The target is a DUF7661 family protein from Motilibacter.

Target sequence: MQRLRFDVYGRLRLEVVRDGGQWRVYRLGDGVRRPDPDVVIPPEVTADRVADVLEVEFHELGEPGREVRRI

Starting nanobody sequence, numbered sequentially along the chain: QVQLQESGGGLVQAGGSLRLSCAASEHTDSFLNLGWFRQAPGKEREFVAAIMTKIDITYYADSVKGRFTISRDNAKRTQYLQMSSLKPEDTAVYYCAAARGGYGINLPERYDYWGQGTQVTVSS

This is the structural model for those sequences.
């Protein structure tokens, strides 16, 4: 089971889990994770492209000097 | 202000195919998501398919996956929905839509511009 974690523009943190041929996305905070079903990553997206999808979905949070960063 | 217009709807036998087109009045390069939704009588508008324009990645509702293909021709300001293996439950008014934001690719409330719709009727 592959788990990826991202810092999204310094604004939020996400955990992205490959489970059963699907990507599941969680918002991280307060020692818990909460599902975010509105973040959709098509199942054919490979792990190395997940950040690209997140950059599109969270484009409005982007700023110069900030990025979607795997942590 | 972008205007979207669907075409290509009609009556088709179950198992048949249709190709829907959606022409935009202006270039859609600034839109992050282009999508198709549908609404059957008495039901809420539901997601069908979308494309993330910056990275050319597509997403489909489970009910149409493997049967429908979304695509676009940016030079013609047109997006397409190729529908095959059509079923009576695919009968609906089909709408194209465009979103300036990238979040919620399957959520109709995230789409800023909508076409008028084109009727697709699949007879058994």

All structures here are computer models of the complex, and all outcomes are predictions drawn from them, not measurements.

## Mutant 1: T58L

Q: Does T58L strengthen the binder's predicted hold on the target?

A: No, predicted binding stays roughly where it is in the parent, the best design so far, which here is the starting nanobody. Binder T58, in CDR2, only grazes target P42, and leucine does the same. The extra hydrophobic surface apparently finds nothing to cover, and the parent keeps T58.

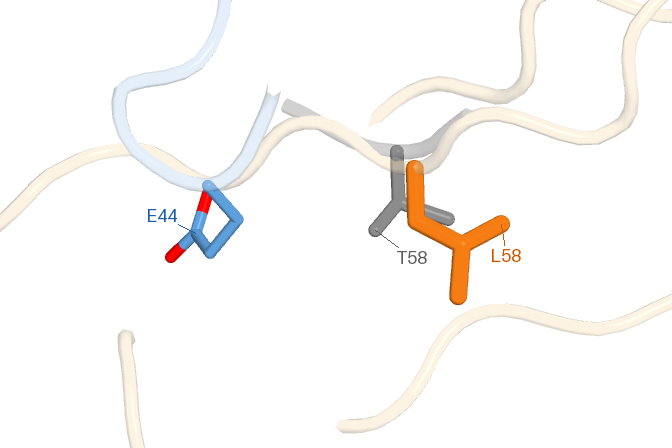
T58L near target E44, with the old side chain in gray, the new one in orange and the target in blue. These views use one predicted model apiece and draw its polar contacts as dashes; only those that persist from model to model count as bonds in the text.

## Mutant 2: I55K

Q: Is the I55K mutant predicted to bind better or worse than the parent?

A: Far worse, in the prediction. Binder I55, in CDR2, rests against D52, V53 and V56 on a target helix. The lysine mutant cannot be placed reliably, so its contacts are unknown. Burying a charge against the valines probably costs more than nearby D52 could repay. I55 stays.

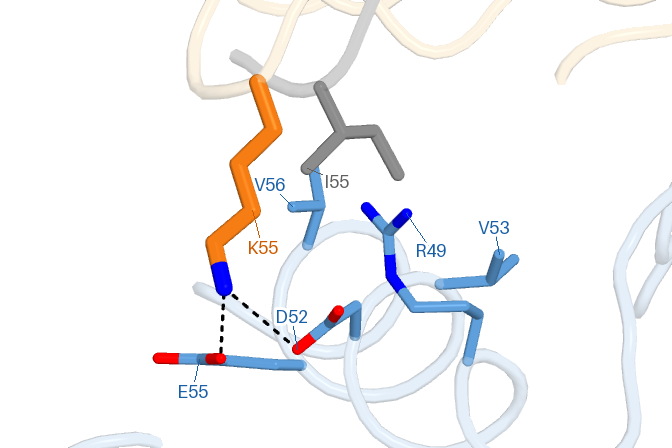
I55K with target R49, D52, V53, E55 and V56.

## Mutant 3: I57W

Q: Which word fits the predicted binding of I57W: stronger or weaker?

A: Weaker, by a large computed margin. In the parent, CDR2 residue I57 fits against the nonpolar target residues P42 and V45. Tryptophan is also hydrophobic, yet no trustworthy complex emerges, which suggests that its broad ring system is too large for the space. The replacement is dropped.

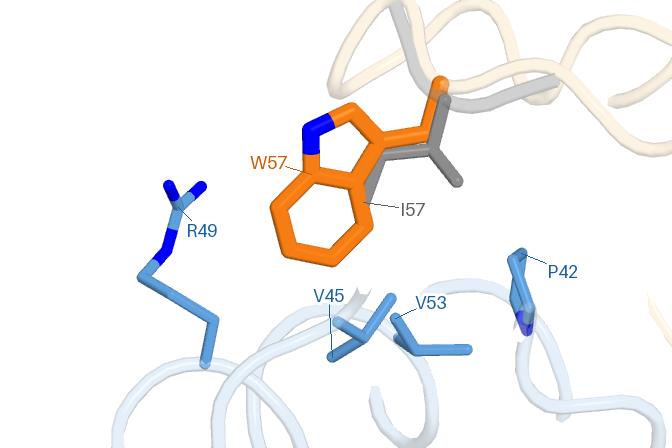
I57W with target P42, V45, R49 and V53.

## Mutant 4: T58K

Q: Does the T58K mutant gain or lose predicted affinity?

A: Neither; predicted affinity is essentially unchanged. Like threonine and leucine, lysine at binder position 58 only brushes target P42. It forms no steady salt bridge with nearby target E44, so its charge seems to go unused. The parent stands.

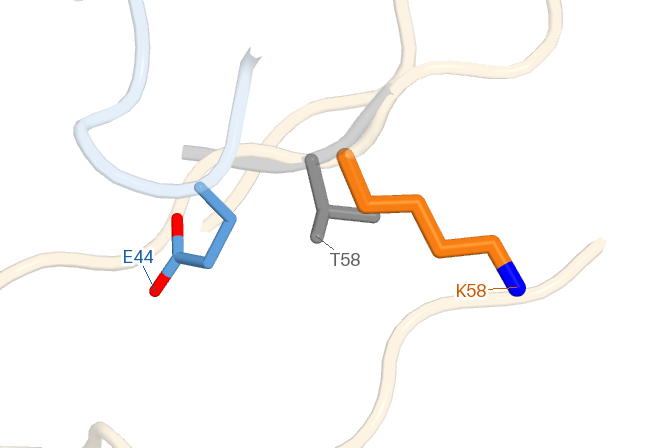
T58K beside target E44.

## Mutant 5: G104P

Q: Could G104P cost the binder some of its modeled grip?

A: Yes, the modeled grip loosens sharply. Binder G104, in CDR3, lightly touches target D38 and E57, while the proline mutant has no dependable bound arrangement. Proline restricts the backbone and removes its amide hydrogen, and either change could upset a loop lying so close to the target. G104 is kept.

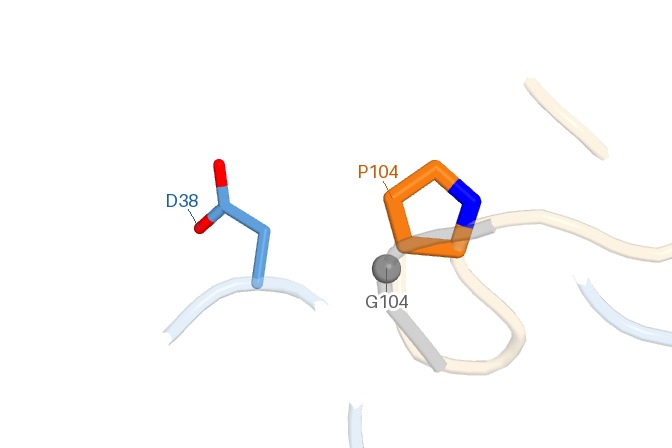
G104P beside target D38.

## Mutant 6: G102V

Q: Does G102V strengthen predicted binding?

A: No, predicted binding gets much weaker. Binder G102, also in CDR3, makes only glancing contact with target V56 and E57. With valine, the binder's position on the target becomes uncertain. A glycine with little contact can still matter, perhaps because it leaves room or lets the loop turn. Valine is not adopted.

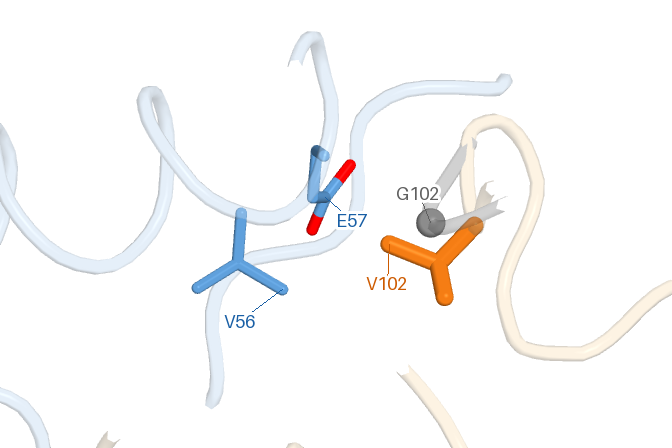
G102V with target V56 and E57.

## Mutant 7: G102E

Q: Does G102E leave predicted binding better or worse than the parent's?

A: Much worse, as computed. Where the binder's glycine skims target V56 and E57, glutamate yields no reliable complex. Repulsion from target E57 and E60 may contribute, but neutral valine also fares badly, so crowding or backbone strain is the simpler inference. G102 remains.

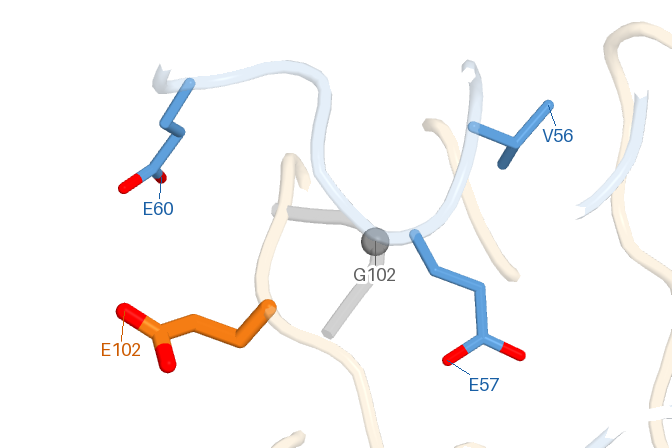
G102E with target V56, E57 and E60.

## Mutant 8: I57F

Q: Stronger or weaker: which describes the expected binding of I57F?

A: It is expected to be far weaker. The fit of binder I57 against target P42 and V45 gives way to a model too uncertain to read. Phenylalanine is smaller than tryptophan but shares its fate, suggesting that this patch suits a compact aliphatic side chain better than a rigid ring. The parent keeps I57.

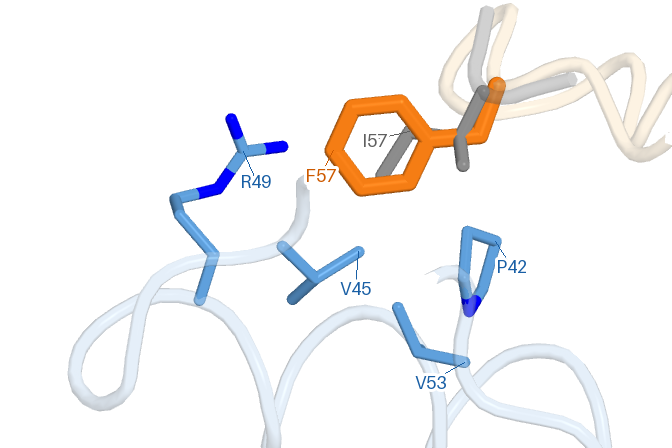
I57F among target P42, V45, R49 and V53.

## Mutant 9: G102P

Q: Is the G102P mutant predicted to gain or lose affinity?

A: It loses a great deal of predicted affinity. The light contact of binder G102 with target V56 and E57 has no reliable counterpart in the mutant. Proline is compact, but it adds bulk and forbids many backbone angles open to glycine, so either could be responsible. It is set aside.

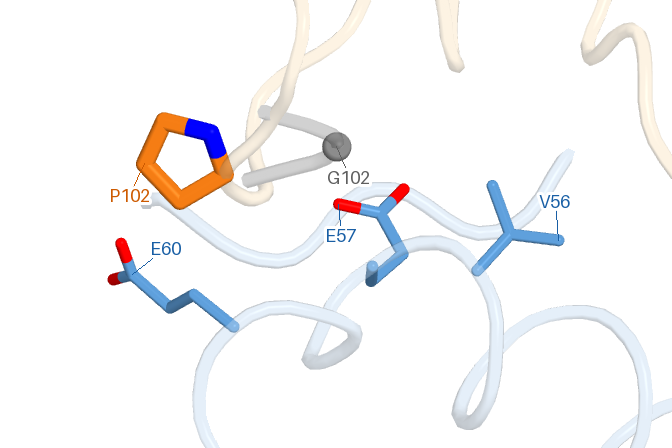
G102P near target V56, E57 and E60.

## Mutant 10: G102K

Q: Could G102K loosen the binder's predicted grip?

A: Yes, the predicted grip loosens greatly. Lysine might seem a match for target E57, which binder G102 grazes, but no convincing complex forms. Hydrophobic, acidic, cyclic and basic replacements all do badly here, which points to a need for glycine's small size or flexibility. G102 stays.

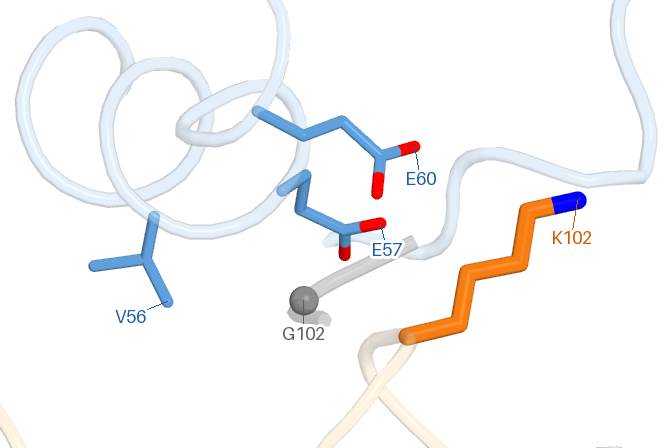
G102K alongside target V56, E57 and E60.

## Mutant 11: G104N

Q: Does G104N strengthen the binder's computed hold on the target?

A: No, computed binding is far weaker. Binder G104 sits just within reach of target D38 and E57, and with asparagine the binder cannot be positioned with any certainty. Asparagine keeps the backbone amide hydrogen that proline lacks, so limited room or an altered loop shape better explains both results. The parent is unchanged.

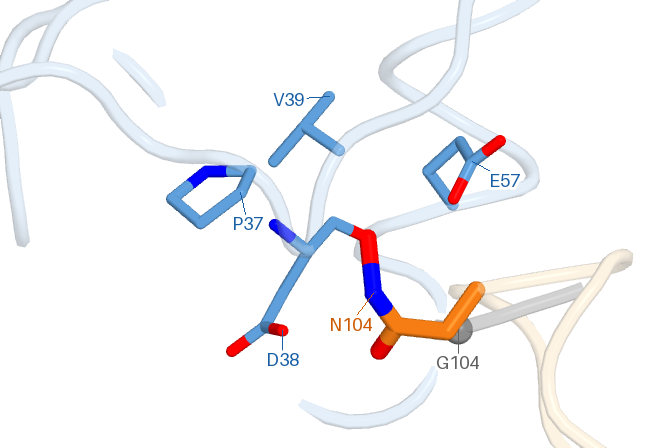
G104N with target P37, D38, V39 and E57.

## Mutant 12: T58G

Q: Compared with the parent, is T58G predicted to bind better or worse?

A: Worse, in the prediction. Glycine still brushes target P42 and now grazes E44. Elsewhere, binder M52 gains contact with target P42 and binder K54 with target V56, while binder I55 loses target D52. Since leucine and lysine are tolerated at position 58, glycine may loosen the backbone and let CDR2 shift. T58 is retained.

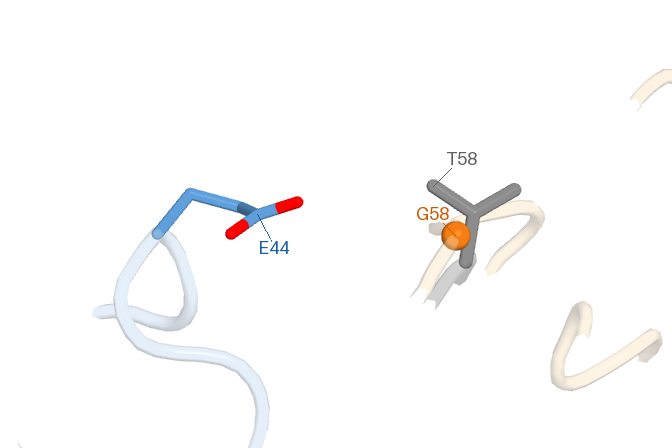
T58G beside target E44.

## Mutant 13: G101R

Q: Which word fits the modeled binding of G101R: stronger or weaker?

A: Stronger, as modeled. Binder G101, in CDR3, hardly reaches target E60, whereas arginine lies against it, bringing positive charge to an acidic stretch. The backbones of binder Y103 and G104 gain hydrogen bonds to target E57, and binder L32, in CDR1, gains contact with target V56. CDR3 appears better seated, and this mutant becomes the parent.

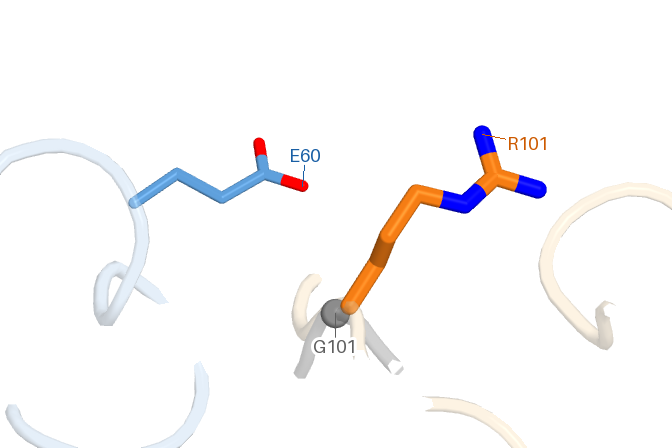
G101R beside target E60.

## Mutant 14: Y59L

Q: Does the Y59L mutant gain or lose computed affinity?

A: Neither; computed affinity is about that of the new parent. Leucine covers target V40 and P42 as binder Y59 in CDR2 does, although binder I105 loses its contact with V40. Nonpolar bulk seems sufficient at position 59 in this parent. With nothing gained, Y59 stays.

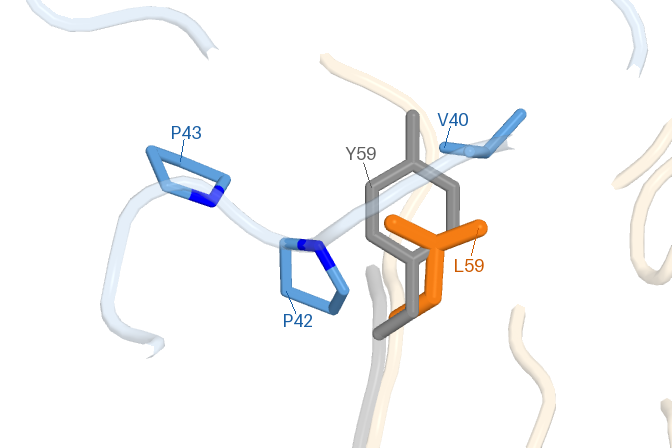
Y59L with target V40, P42 and P43.

## Mutant 15: I105L

Q: Could I105L cost the binder some of its predicted grip?

A: No, the predicted grip stays about as before. Binder I105, in CDR3, leans on target V40, and leucine preserves that contact. The side chains are alike in size and hydrophobicity, and their different branching seems unimportant here. The parent keeps I105.

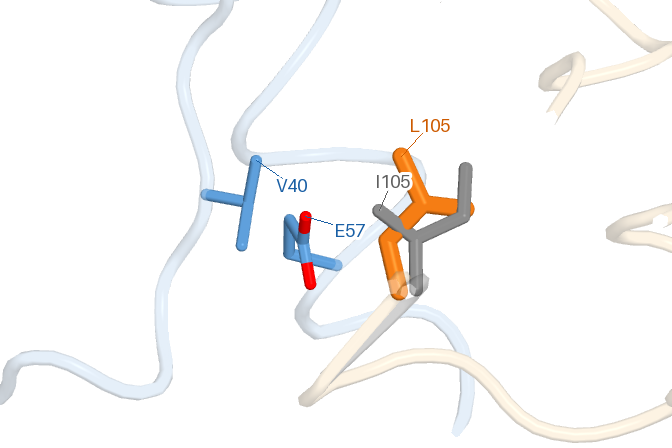
I105L with target V40 and E57.

## Mutant 16: R110K

Q: Is R110K expected to strengthen the binder's hold?

A: No, binding is expected to weaken. Binder R110, in CDR3, forms a salt bridge with target E60, while lysine makes no lasting contact with the target. The charge is the same, so arginine's longer reach and broad guanidinium group probably make the pairing possible. R110 is kept.

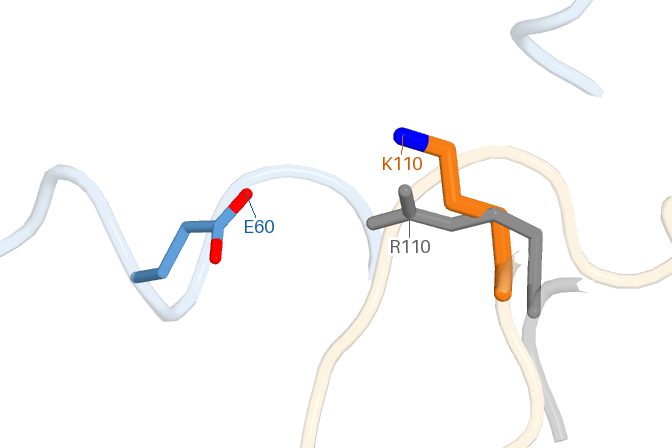
R110K beside target E60.

## Mutant 17: Y103N

Q: Does Y103N leave predicted binding better or worse than the parent's?

A: Far worse, by prediction. Binder Y103, in CDR3, hydrogen-bonds to target D36 and nestles against D36, D38, V39 and F58. Asparagine loses all of that, though it touches target E57 and keeps the backbone-to-backbone hydrogen bond with it.

The disturbance spreads. Binder L32 leaves target V56, binder G104 loses its hydrogen bond to target E57, binder R110 switches its salt bridge from target E60 to D38, and binder Y59 picks up target P43. The tyrosine therefore seems to anchor the wider interface, and it stays.

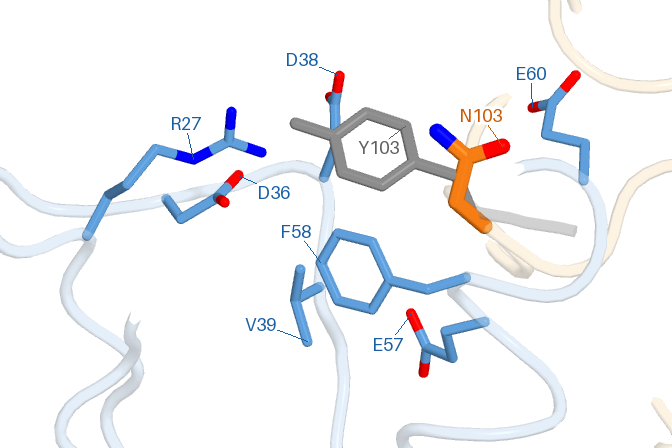
Y103N with target R27, D36, D38, V39, E57, F58 and E60.

## Mutant 18: R101H

Q: Stronger or weaker: which describes the predicted binding of R101H?

A: Predicted binding is weaker. Histidine still lies against target E60, but binder R110 loses its salt bridge to that residue. A hydrogen bond from the binder's Y103 backbone to target E57 also goes, as does the contact of binder L32 with target V56. Shorter and mostly uncharged, histidine seems unable to support these neighbors as arginine does. R101 remains.

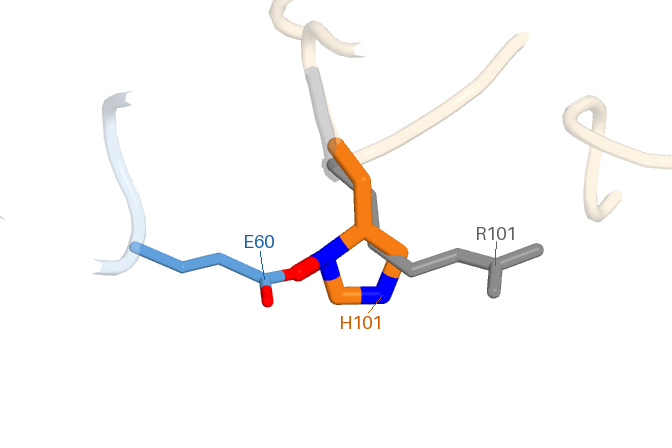
R101H beside target E60.

## Mutant 19: N106Y

Q: Does the N106Y mutant gain or lose predicted affinity?

A: It gains predicted affinity. Binder N106, in CDR3, only skims target V40. Tyrosine lies across target D38 and V40 and hydrogen-bonds to D38 and the backbone of P37, so a ring with a polar tip seems well suited to this partly polar loop. Binder Y59 also gains a hydrogen bond to the backbone of target V40, while binder I105 loses contact with V40. The replacement is carried forward.

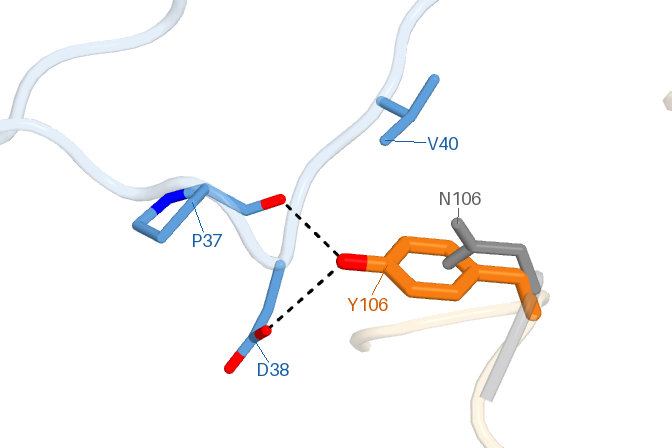
N106Y with target P37, D38 and V40.

## What this target wants from a binder

The best design overall combines G101R and N106Y, and is predicted to bind far better than the starting nanobody.

Final sequence: QVQLQESGGGLVQAGGSLRLSCAASEHTDSFLNLGWFRQAPGKEREFVAAIMTKIDITYYADSVKGRFTISRDNAKRTQYLQMSSLKPEDTAVYYCAAARRGYGIYLPERYDYWGQGTQVTVSS

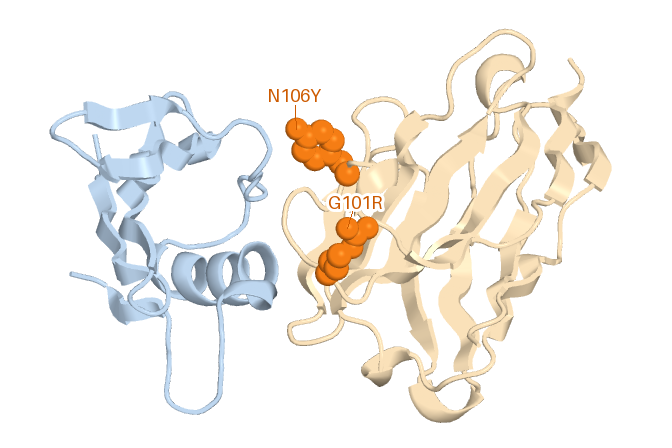
The whole final complex, with the target in pale blue, the binder in pale orange and the G101R and N106Y side chains as orange spheres.

The predictions favor a CDR3 that brings tyrosines to the target's D36 to V40 loop and arginines to target E60. Binder Y103 appears to be the anchor, Y106 adds packing and hydrogen bonds, and L107 rests on target D38. Binder R101 lies against target E60 while R110 forms a salt bridge with it, and neither histidine at 101 nor lysine at 110 does as well.

In CDR2, the favored design offers hydrophobic side chains of moderate size: binder M52 and I55 on target V53 and V56, and binder I57 on target P42 and V45. Leucine is tolerated at binder positions 59 and 105, at least before N106Y is added, and position 58 accepts leucine or lysine without benefit.

The predictions argue against lysine at binder position 55, aromatic rings at 57, glycine at 58 and trading Y103 for asparagine. They also strongly favor leaving binder G102 and G104 alone: these glycines scarcely touch the target in the starting model, yet every replacement tried at either brings a large predicted loss.